User: What is the target?

Expert: An AraC/XylS-type helix-turn-helix domain protein from Atopobiaceae.

User: Here is its sequence: MPGREEVARRAREVLLADLSRHPTIPELARACGTSPTVLKEAFREEFGMPVYQWARRRRMIAAARLLARTDLPVADVARALGYANASKFARAFASCLRMSPTAFRERYRPRAGAGLPRS

And the starting 90-residue minibinder: MSRLERLFQDAYFYYHIFRDTKPEKVIELLKRTKEVLEELIKTSEDPEKYKKLYKLTDKLLKKLESGDYEGDFDEEFDRVKEKFFKELSQ

This is the structural model for those sequences.
């Protein structure tokens, strides 16, 4: 049987391989060769937070990278991360990162448009 | 949002988004955050919350400067961010 650290790290790898997928706990446990109970306990022990909270934060950070690095509309950023509803995405983003997607882009995208940042 | 909150939030986002291209900016922003916290500890009527935030910020900074951090450091940074906003926004 895989140890708790190995289960947690495998679950992290599965989640990071495609952040647009939102697996249920049973689906993720099956992918990791373990039970839902063991998965939840192992993940919390290893990473200090529940699986869903961790995954949501990682999706929002990935969204932030897209907002800072591309000109994709917010709706397309949401779709890239598996959100069919852009309004739900925007609320999750603001709740998690304390800033709307539009405000985030304005603050962190290089001001020179497609060009290089000054200095 | 306060100057302190903006400094830490900038460090957080630079860490997660730009650390590969601007790693020194993360360190700079955390150092500036510590400087503001030192001022607040000396001048505030409630220095204890700022002392807590200083300790957490200093821990992040020391790990970044030494390079002695591992796969759950992203999560450690996340937890410190939540503590900042809890102590400063409430």
């Amino acid at each position: 049987m895989p140890g708790r650290e190995e289960v947690a790290r495998r679950a992290r790898e599965v989640l990071l391989a495609d952040l647009s997928r939102h697996p249920t706990i049973p689906e993720l446990a099956r992918a990791c060769g373990t039970s839902p109970t063991v998965l939840k306990e192992a993940f919390r022990e290893e990473f200090g937070m529940p699986v869903y909270q961790w995954a949501r934060r990682r999706r929002m950070i990935a969204a932030a990278r897209l907002l800072a690095r591309t000109d994709l509309p917010v709706a397309d950023v949401a779709r890239a991360l598996g959100y069919a509803n852009a309004s739900k995405f925007a609320r999750a983003f603001a709740s998690c990162l304390r800033m709307s997607p539009t405000a985030f882009r304005e603050r962190y995208r290089p001001r020179a448009g497609a060009g290089l940042p000054r200095s | 949002m306060s100057r302190l909150e903006r400094l830490f939030q900038d460090a957080y986002f630079y860490y997660h988004i730009f650390r590969d291209t601007k790693p020194e900016k993360v360190i700079e922003l955390l150092k500036r955050t510590k400087e503001v916290l030192e001022e607040l500890i000396k001048t505030s009527e409630d220095p204890e919350k700022y002392k807590k935030l200083y300790k957490l910020t200093d821990k992040l900074l020391k790990k970044l400067e030494s390079g002695d951090y591992e796969g759950d450091f992203d999560e450690e940074f996340d937890r410190v961010k939540e503590k900042f906003f809890k102590e400063l926004s409430q």

Where is the site?

Expert: Binder helices 1 and 4 meet an arginine-rich target surface that includes Trp54, Ile61, Phe104 and Tyr108. Every structure and binding effect here is computed, not measured.

User: Binder Tyr12 hydrogen-bonds to target Arg57, and Phe85 rests on target Arg98. With Tyr12Trp and Phe85Tyr, is binding tightened or loosened?

Expert: Loosened, the predictions say. Trp12 reaches target Arg57, Ile61 and Leu97 but loses the hydrogen bond, a possible cost. Tyr85 stays on Arg98.

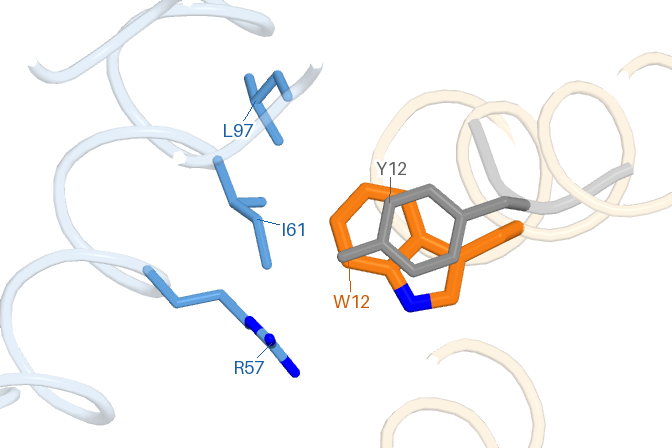
Tyr12Trp beside target Arg57, Ile61 and Leu97, with the old side chain gray, the new orange and the target blue. Here and below, any dashes link polar atoms that lie close in one sampled model; the text goes by what most predictions agree on, which may be fewer bonds.

User: Binder Lys25 has no lasting target contact. Does Lys25Asp render the binder less effective?

Expert: No, more effective in the model, making this mutant the incumbent, the best so far. Asp25 has no lasting contact either, but negative charge may suit such a positive target.

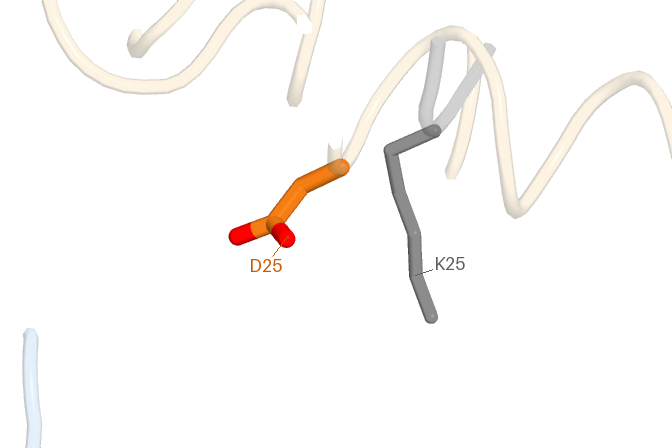
Lys25Asp, with no target residue close enough to draw.

User: Binder His16 touches target Ile61 and Arg65, Phe18 touches target Pro110, and Lys81 has no stable partner. Do His16Phe, Phe18Tyr and Lys81Tyr make a weaker binder?

Expert: No, a stronger one by prediction, and all three carry forward. Phe16 keeps the old contacts, Tyr18 hydrogen-bonds to the backbone of target Tyr108, and Tyr81 grazes target Arg57 and Leu97. The new bond may help, but no substitution is isolated.

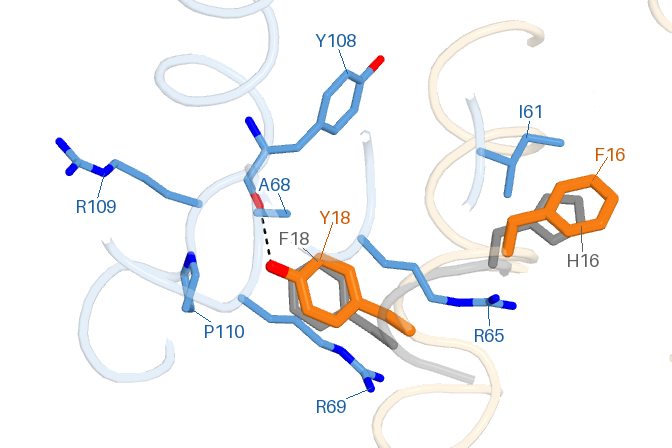
His16Phe and Phe18Tyr near target Ile61, Arg65, Tyr108 and Pro110.

User: Binder Gln9 skims target Leu97, Arg98, Met99 and Tyr108, while Glu82 salt-bridges target Arg57. What's the verdict on Gln9Phe with Glu82Leu?

Expert: Indifferent: no real predicted change, so the incumbent stays. Phe9 only brushes Tyr108. Leu82 lies against Arg57, and binder Asp78 takes over the salt bridge, perhaps compensating.

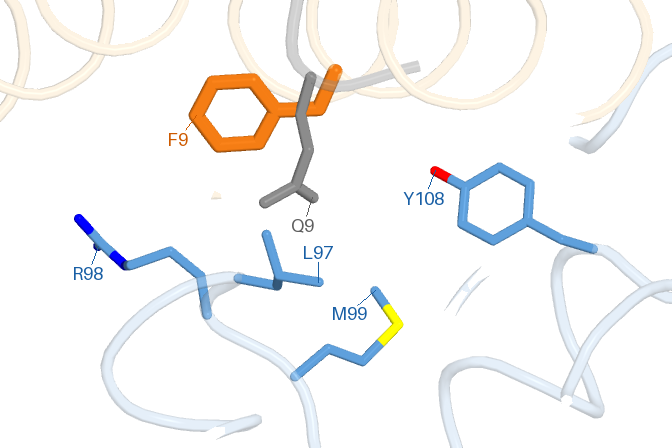
Gln9Phe beside target Leu97, Arg98, Met99 and Tyr108.

User: Binder Asp20 and Asp78 salt-bridge target Arg69 and Arg58 respectively, and Phe85 meets target Arg98. Do Asp20Leu, Asp78Met and Phe85Tyr tighten or loosen binding?

Expert: They loosen it, as modelled. Met78 touches target Trp54, Arg58 and Ile61, and Tyr85 bonds to the backbone of target Ser95, but Leu20 finds no partner. Losing two salt bridges probably outweighs the gains.

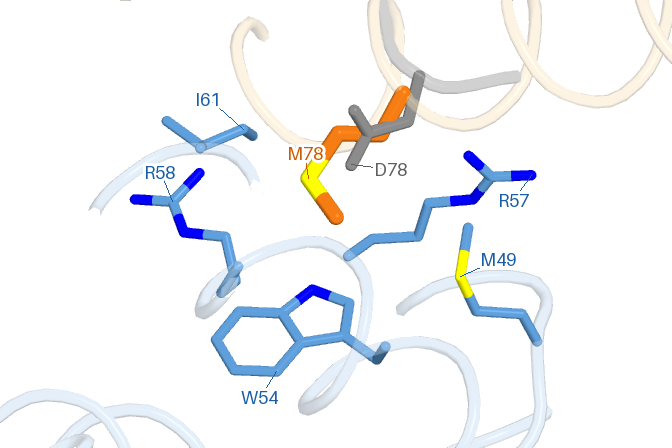
Asp78Met among target Trp54, Arg57, Arg58 and Ile61.

User: Binder Tyr12 and Tyr18 hydrogen-bond to target Arg57 and Tyr108 respectively. Do Tyr12Met and Tyr18Gln leave the binder less effective?

Expert: Yes, far less in the prediction. Met12 touches target Ile61, while Gln18 holds nothing steadily. Both rings and both hydrogen bonds go, which likely explains the drop.

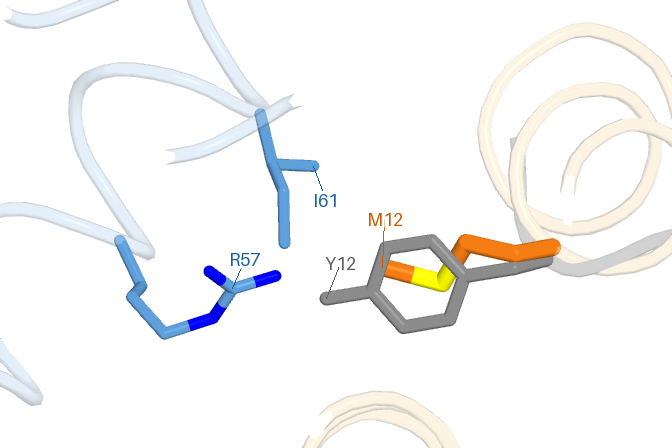
Tyr12Met beside target Arg57 and Ile61.

User: Binder Phe13 touches target Leu97, Phe104 and Tyr108; Phe16, target Ile61 and Arg65; and Leu29, target Leu116. Do Phe13Leu, Phe16Leu and Leu29His make a weaker binder?

Expert: Yes, a much weaker one, computationally. Leu13 loses Leu97, Leu16 keeps its contacts, and His29 moves to target Ser119. Leucine may underfill the hydrophobic patch around position 13, though the blame could be shared.

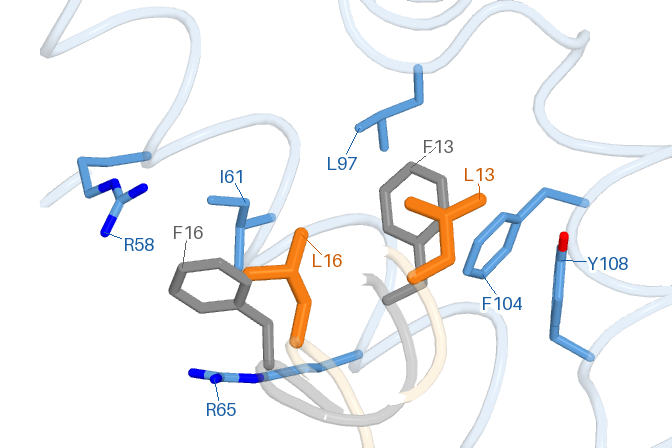
Phe13Leu and Phe16Leu against target Ile61, Arg65, Leu97, Phe104 and Tyr108.

User: Binder Asp25 now touches target Leu116, Asp72 sits near target Glu46, and Arg79 bonds to the backbone of target Phe47. What's the verdict on Asp25Glu, Asp72Glu and Arg79Met?

Expert: Predicted binding hardly moves. Glu25 stays on Leu116, and Met79 trades the hydrogen bond for contact with target Gly48. Glu72 salt-bridges target Arg9 but lies near target Glu5 and Glu46, so the effects may cancel.

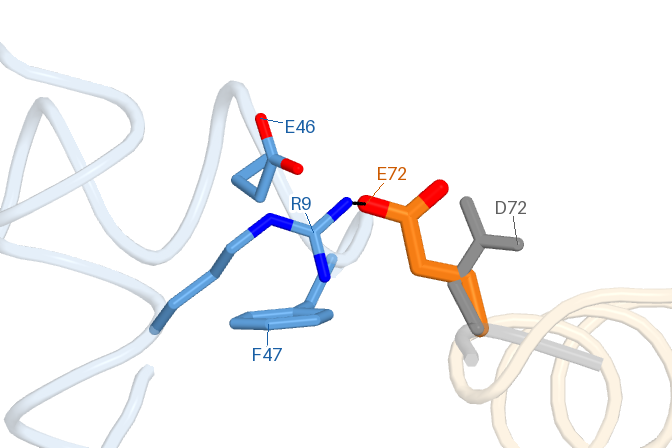
Asp72Glu near target Arg9, Glu46 and Phe47.

User: Binder Phe16 rests on target Ile61, and its backbone bonds to target Arg65. With Phe16Lys, is binding tightened or loosened?

Expert: Seemingly neither, in the model. Lys16 keeps both contacts despite nearing the like charge of target Arg58. Its aliphatic stem may substitute for the ring.

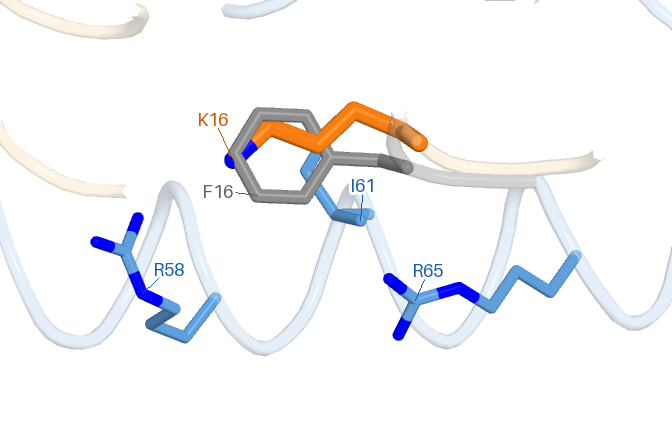
Phe16Lys beside target Arg58, Ile61 and Arg65.

User: Binder Asp10 salt-bridges target Arg107 and, like Tyr18, hydrogen-bonds to target Tyr108. Binder Glu75 salt-bridges target Arg12 and Arg58 and meets target Phe47 and Trp54. Do Asp10Tyr, Tyr18Trp and Glu75Trp render the binder less effective?

Expert: Yes, far less by prediction. The model cannot place this mutant reliably, so its contacts are unknown and the cause is unclear.

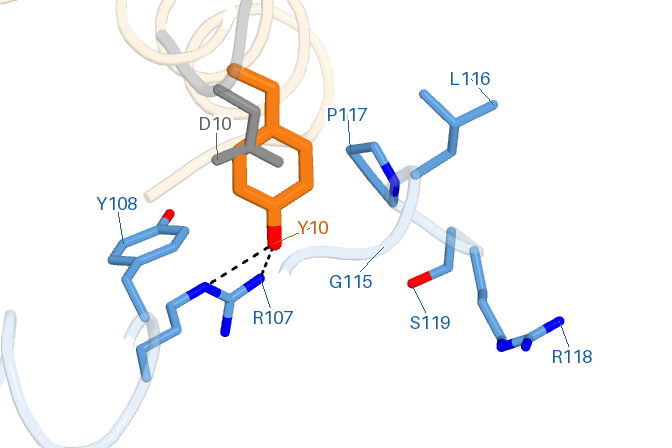
Asp10Tyr near target Arg107, Tyr108 and Pro117.

User: Besides bonding to target Arg107 and Tyr108, binder Asp10 touches target Pro117. Does Asp10Ile alone make a weaker binder?

Expert: Yes, weaker as computed. Ile10 retains only Pro117. A hydrocarbon side chain can form neither polar bond, the likely cost.

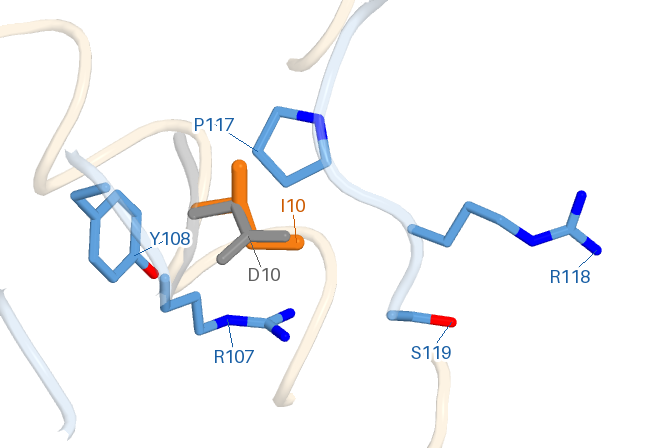
Asp10Ile near target Arg107, Tyr108 and Pro117.

User: Binder Leu7 contacts target Ser119. What's the verdict on Leu7Met?

Expert: Indifferent, the model suggests. Met7 just grazes Ser119, and this contact at the target's very end probably matters little.

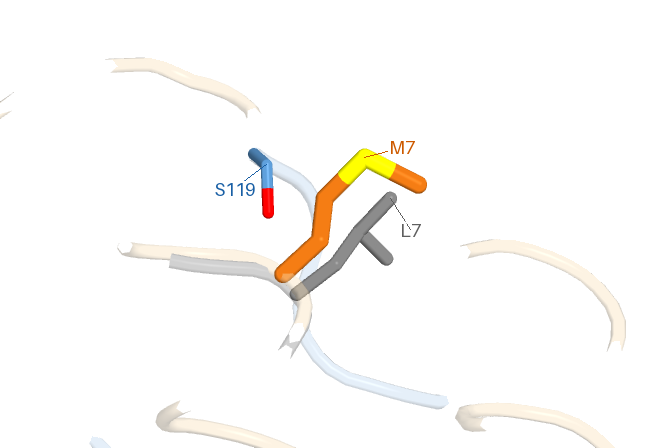
Leu7Met beside target Ser119.

User: Binder Ile17 touches target Arg65, Ala68, Arg69, Phe104 and Tyr108, and Glu75 bonds to target Arg12, Trp54 and Arg58. Do Ile17Leu and Glu75Trp tighten or loosen binding?

Expert: They tighten predicted binding, giving a new incumbent. Leu17 keeps most contacts, including a backbone bond to Arg69. Trp75 lies against target Arg12, Phe47, Trp54 and Arg58, where a broad ring may repay the lost salt bridges. Neither substitution is isolated, but Trp75 alone seems unlikely to explain the earlier unplaceable mutant.

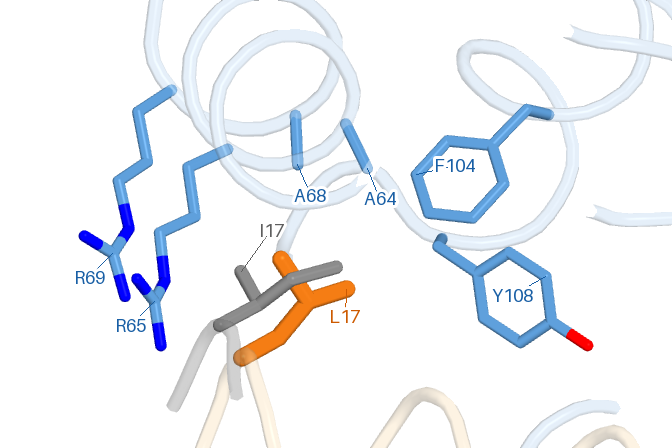
Ile17Leu among target Arg65, Ala68, Arg69, Phe104 and Tyr108.

User: Binder Leu17 occupies that pocket by target Phe104 and Tyr108, and Glu82 salt-bridges target Arg57. Do Leu17Met and Glu82Tyr leave the binder less effective?

Expert: Yes, the modelled loss is large. The binder shifts: Met17 leaves target Ala68 and Tyr108, Tyr82 moves to target Phe47 and Gly48, and binder Phe13 loses Phe104 and Tyr108. That disruption is a likelier cause than the missing salt bridge, which the Leu82 mutant tolerated.

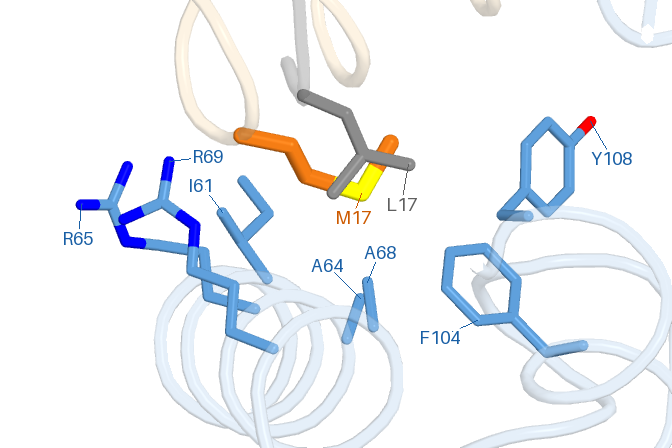
Leu17Met near target Ala64, Arg65, Arg69 and Phe104.

User: Binder Asp10 bonds to target Arg107 and Tyr108; Tyr14 touches target Tyr108, Leu116 and Pro117; and Phe85 meets target Arg98. Do Asp10Asn, Tyr14Phe and Phe85Tyr make a weaker binder?

Expert: Yes, weaker in the prediction. Phe14 and Tyr85 keep their contacts, while Asn10 hydrogen-bonds to both partners without a salt bridge. The lost charge may matter, though Phe85Tyr, never tried alone, also appears in two other weakened mutants.

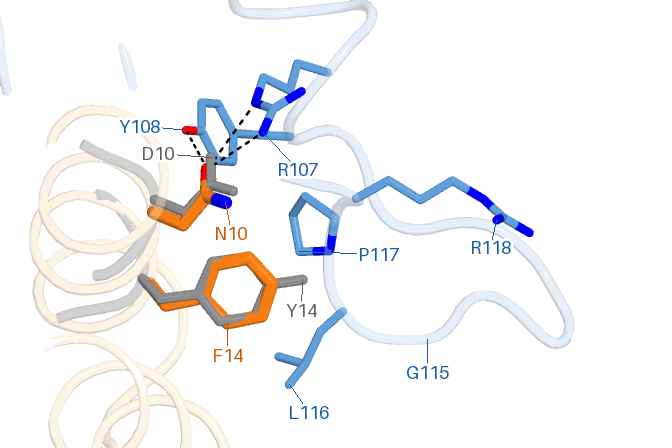
Asp10Asn and Tyr14Phe near target Arg107, Tyr108, Leu116 and Pro117.

User: Binder Phe16 still meets target Ile61 and Arg65. What's the verdict on Phe16His?

Expert: No real change is predicted, and the incumbent stands. His16 makes the same contacts, suggesting that the earlier triple substitution owed its gain more to Tyr18 or Tyr81.

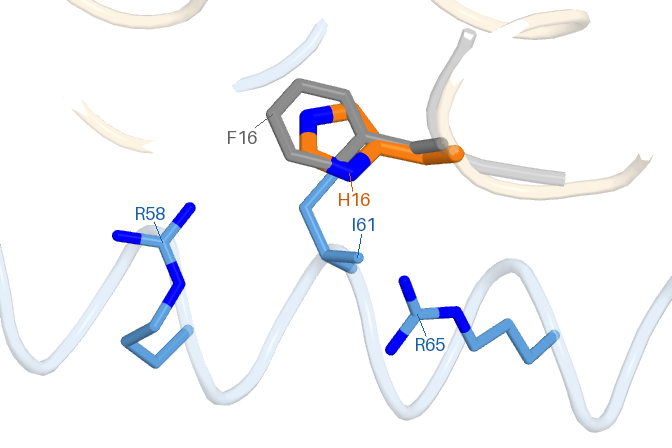
Phe16His beside target Arg58, Ile61 and Arg65.

User: Which design is best overall?

Expert: The one carrying His16Phe, Ile17Leu, Phe18Tyr, Lys25Asp, Glu75Trp and Lys81Tyr. It is predicted to bind far better than the start, with a confidently modelled interface.

Its sequence: MSRLERLFQDAYFYYFLYRDTKPEDVIELLKRTKEVLEELIKTSEDPEKYKKLYKLTDKLLKKLESGDYEGDFDWEFDRVYEKFFKELSQ

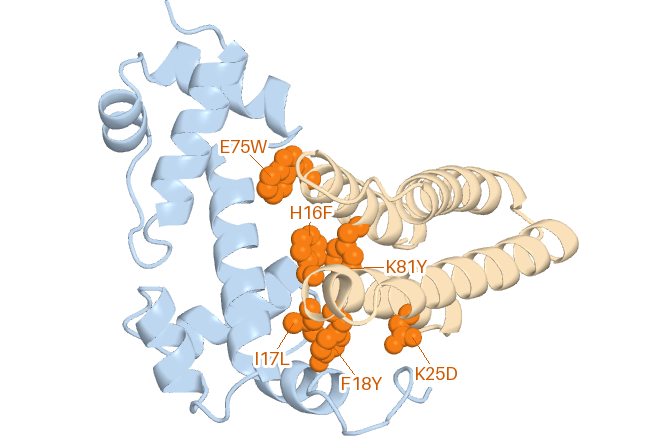
The final complex, with the target pale blue, the binder pale orange and side chains differing from the start as orange spheres.

User: What does this target want from a binder?

Expert: On binder helix 1, the predictions favor aspartate at 10 for target Arg107 and Tyr108, hydrogen-bonding tyrosines at 12 and 18, and phenylalanine at 13 and leucine at 17 against target Phe104 and Tyr108. On helix 4, they favor tryptophan at 75 by target Phe47 and Trp54, aspartate at 78 for target Arg58, and tyrosine at 81 by target Leu97. Acid is preferred to lysine at binder position 25, while 7 and 16 look tolerant.

They disfavor removing the charge at binder position 10, replacing those helix 1 aromatics, pairing Met17 with Tyr82, and perhaps tyrosine at 85. Apart from the results at 7, 10, 16 and 25, these preferences rest on combined substitutions and are less certain.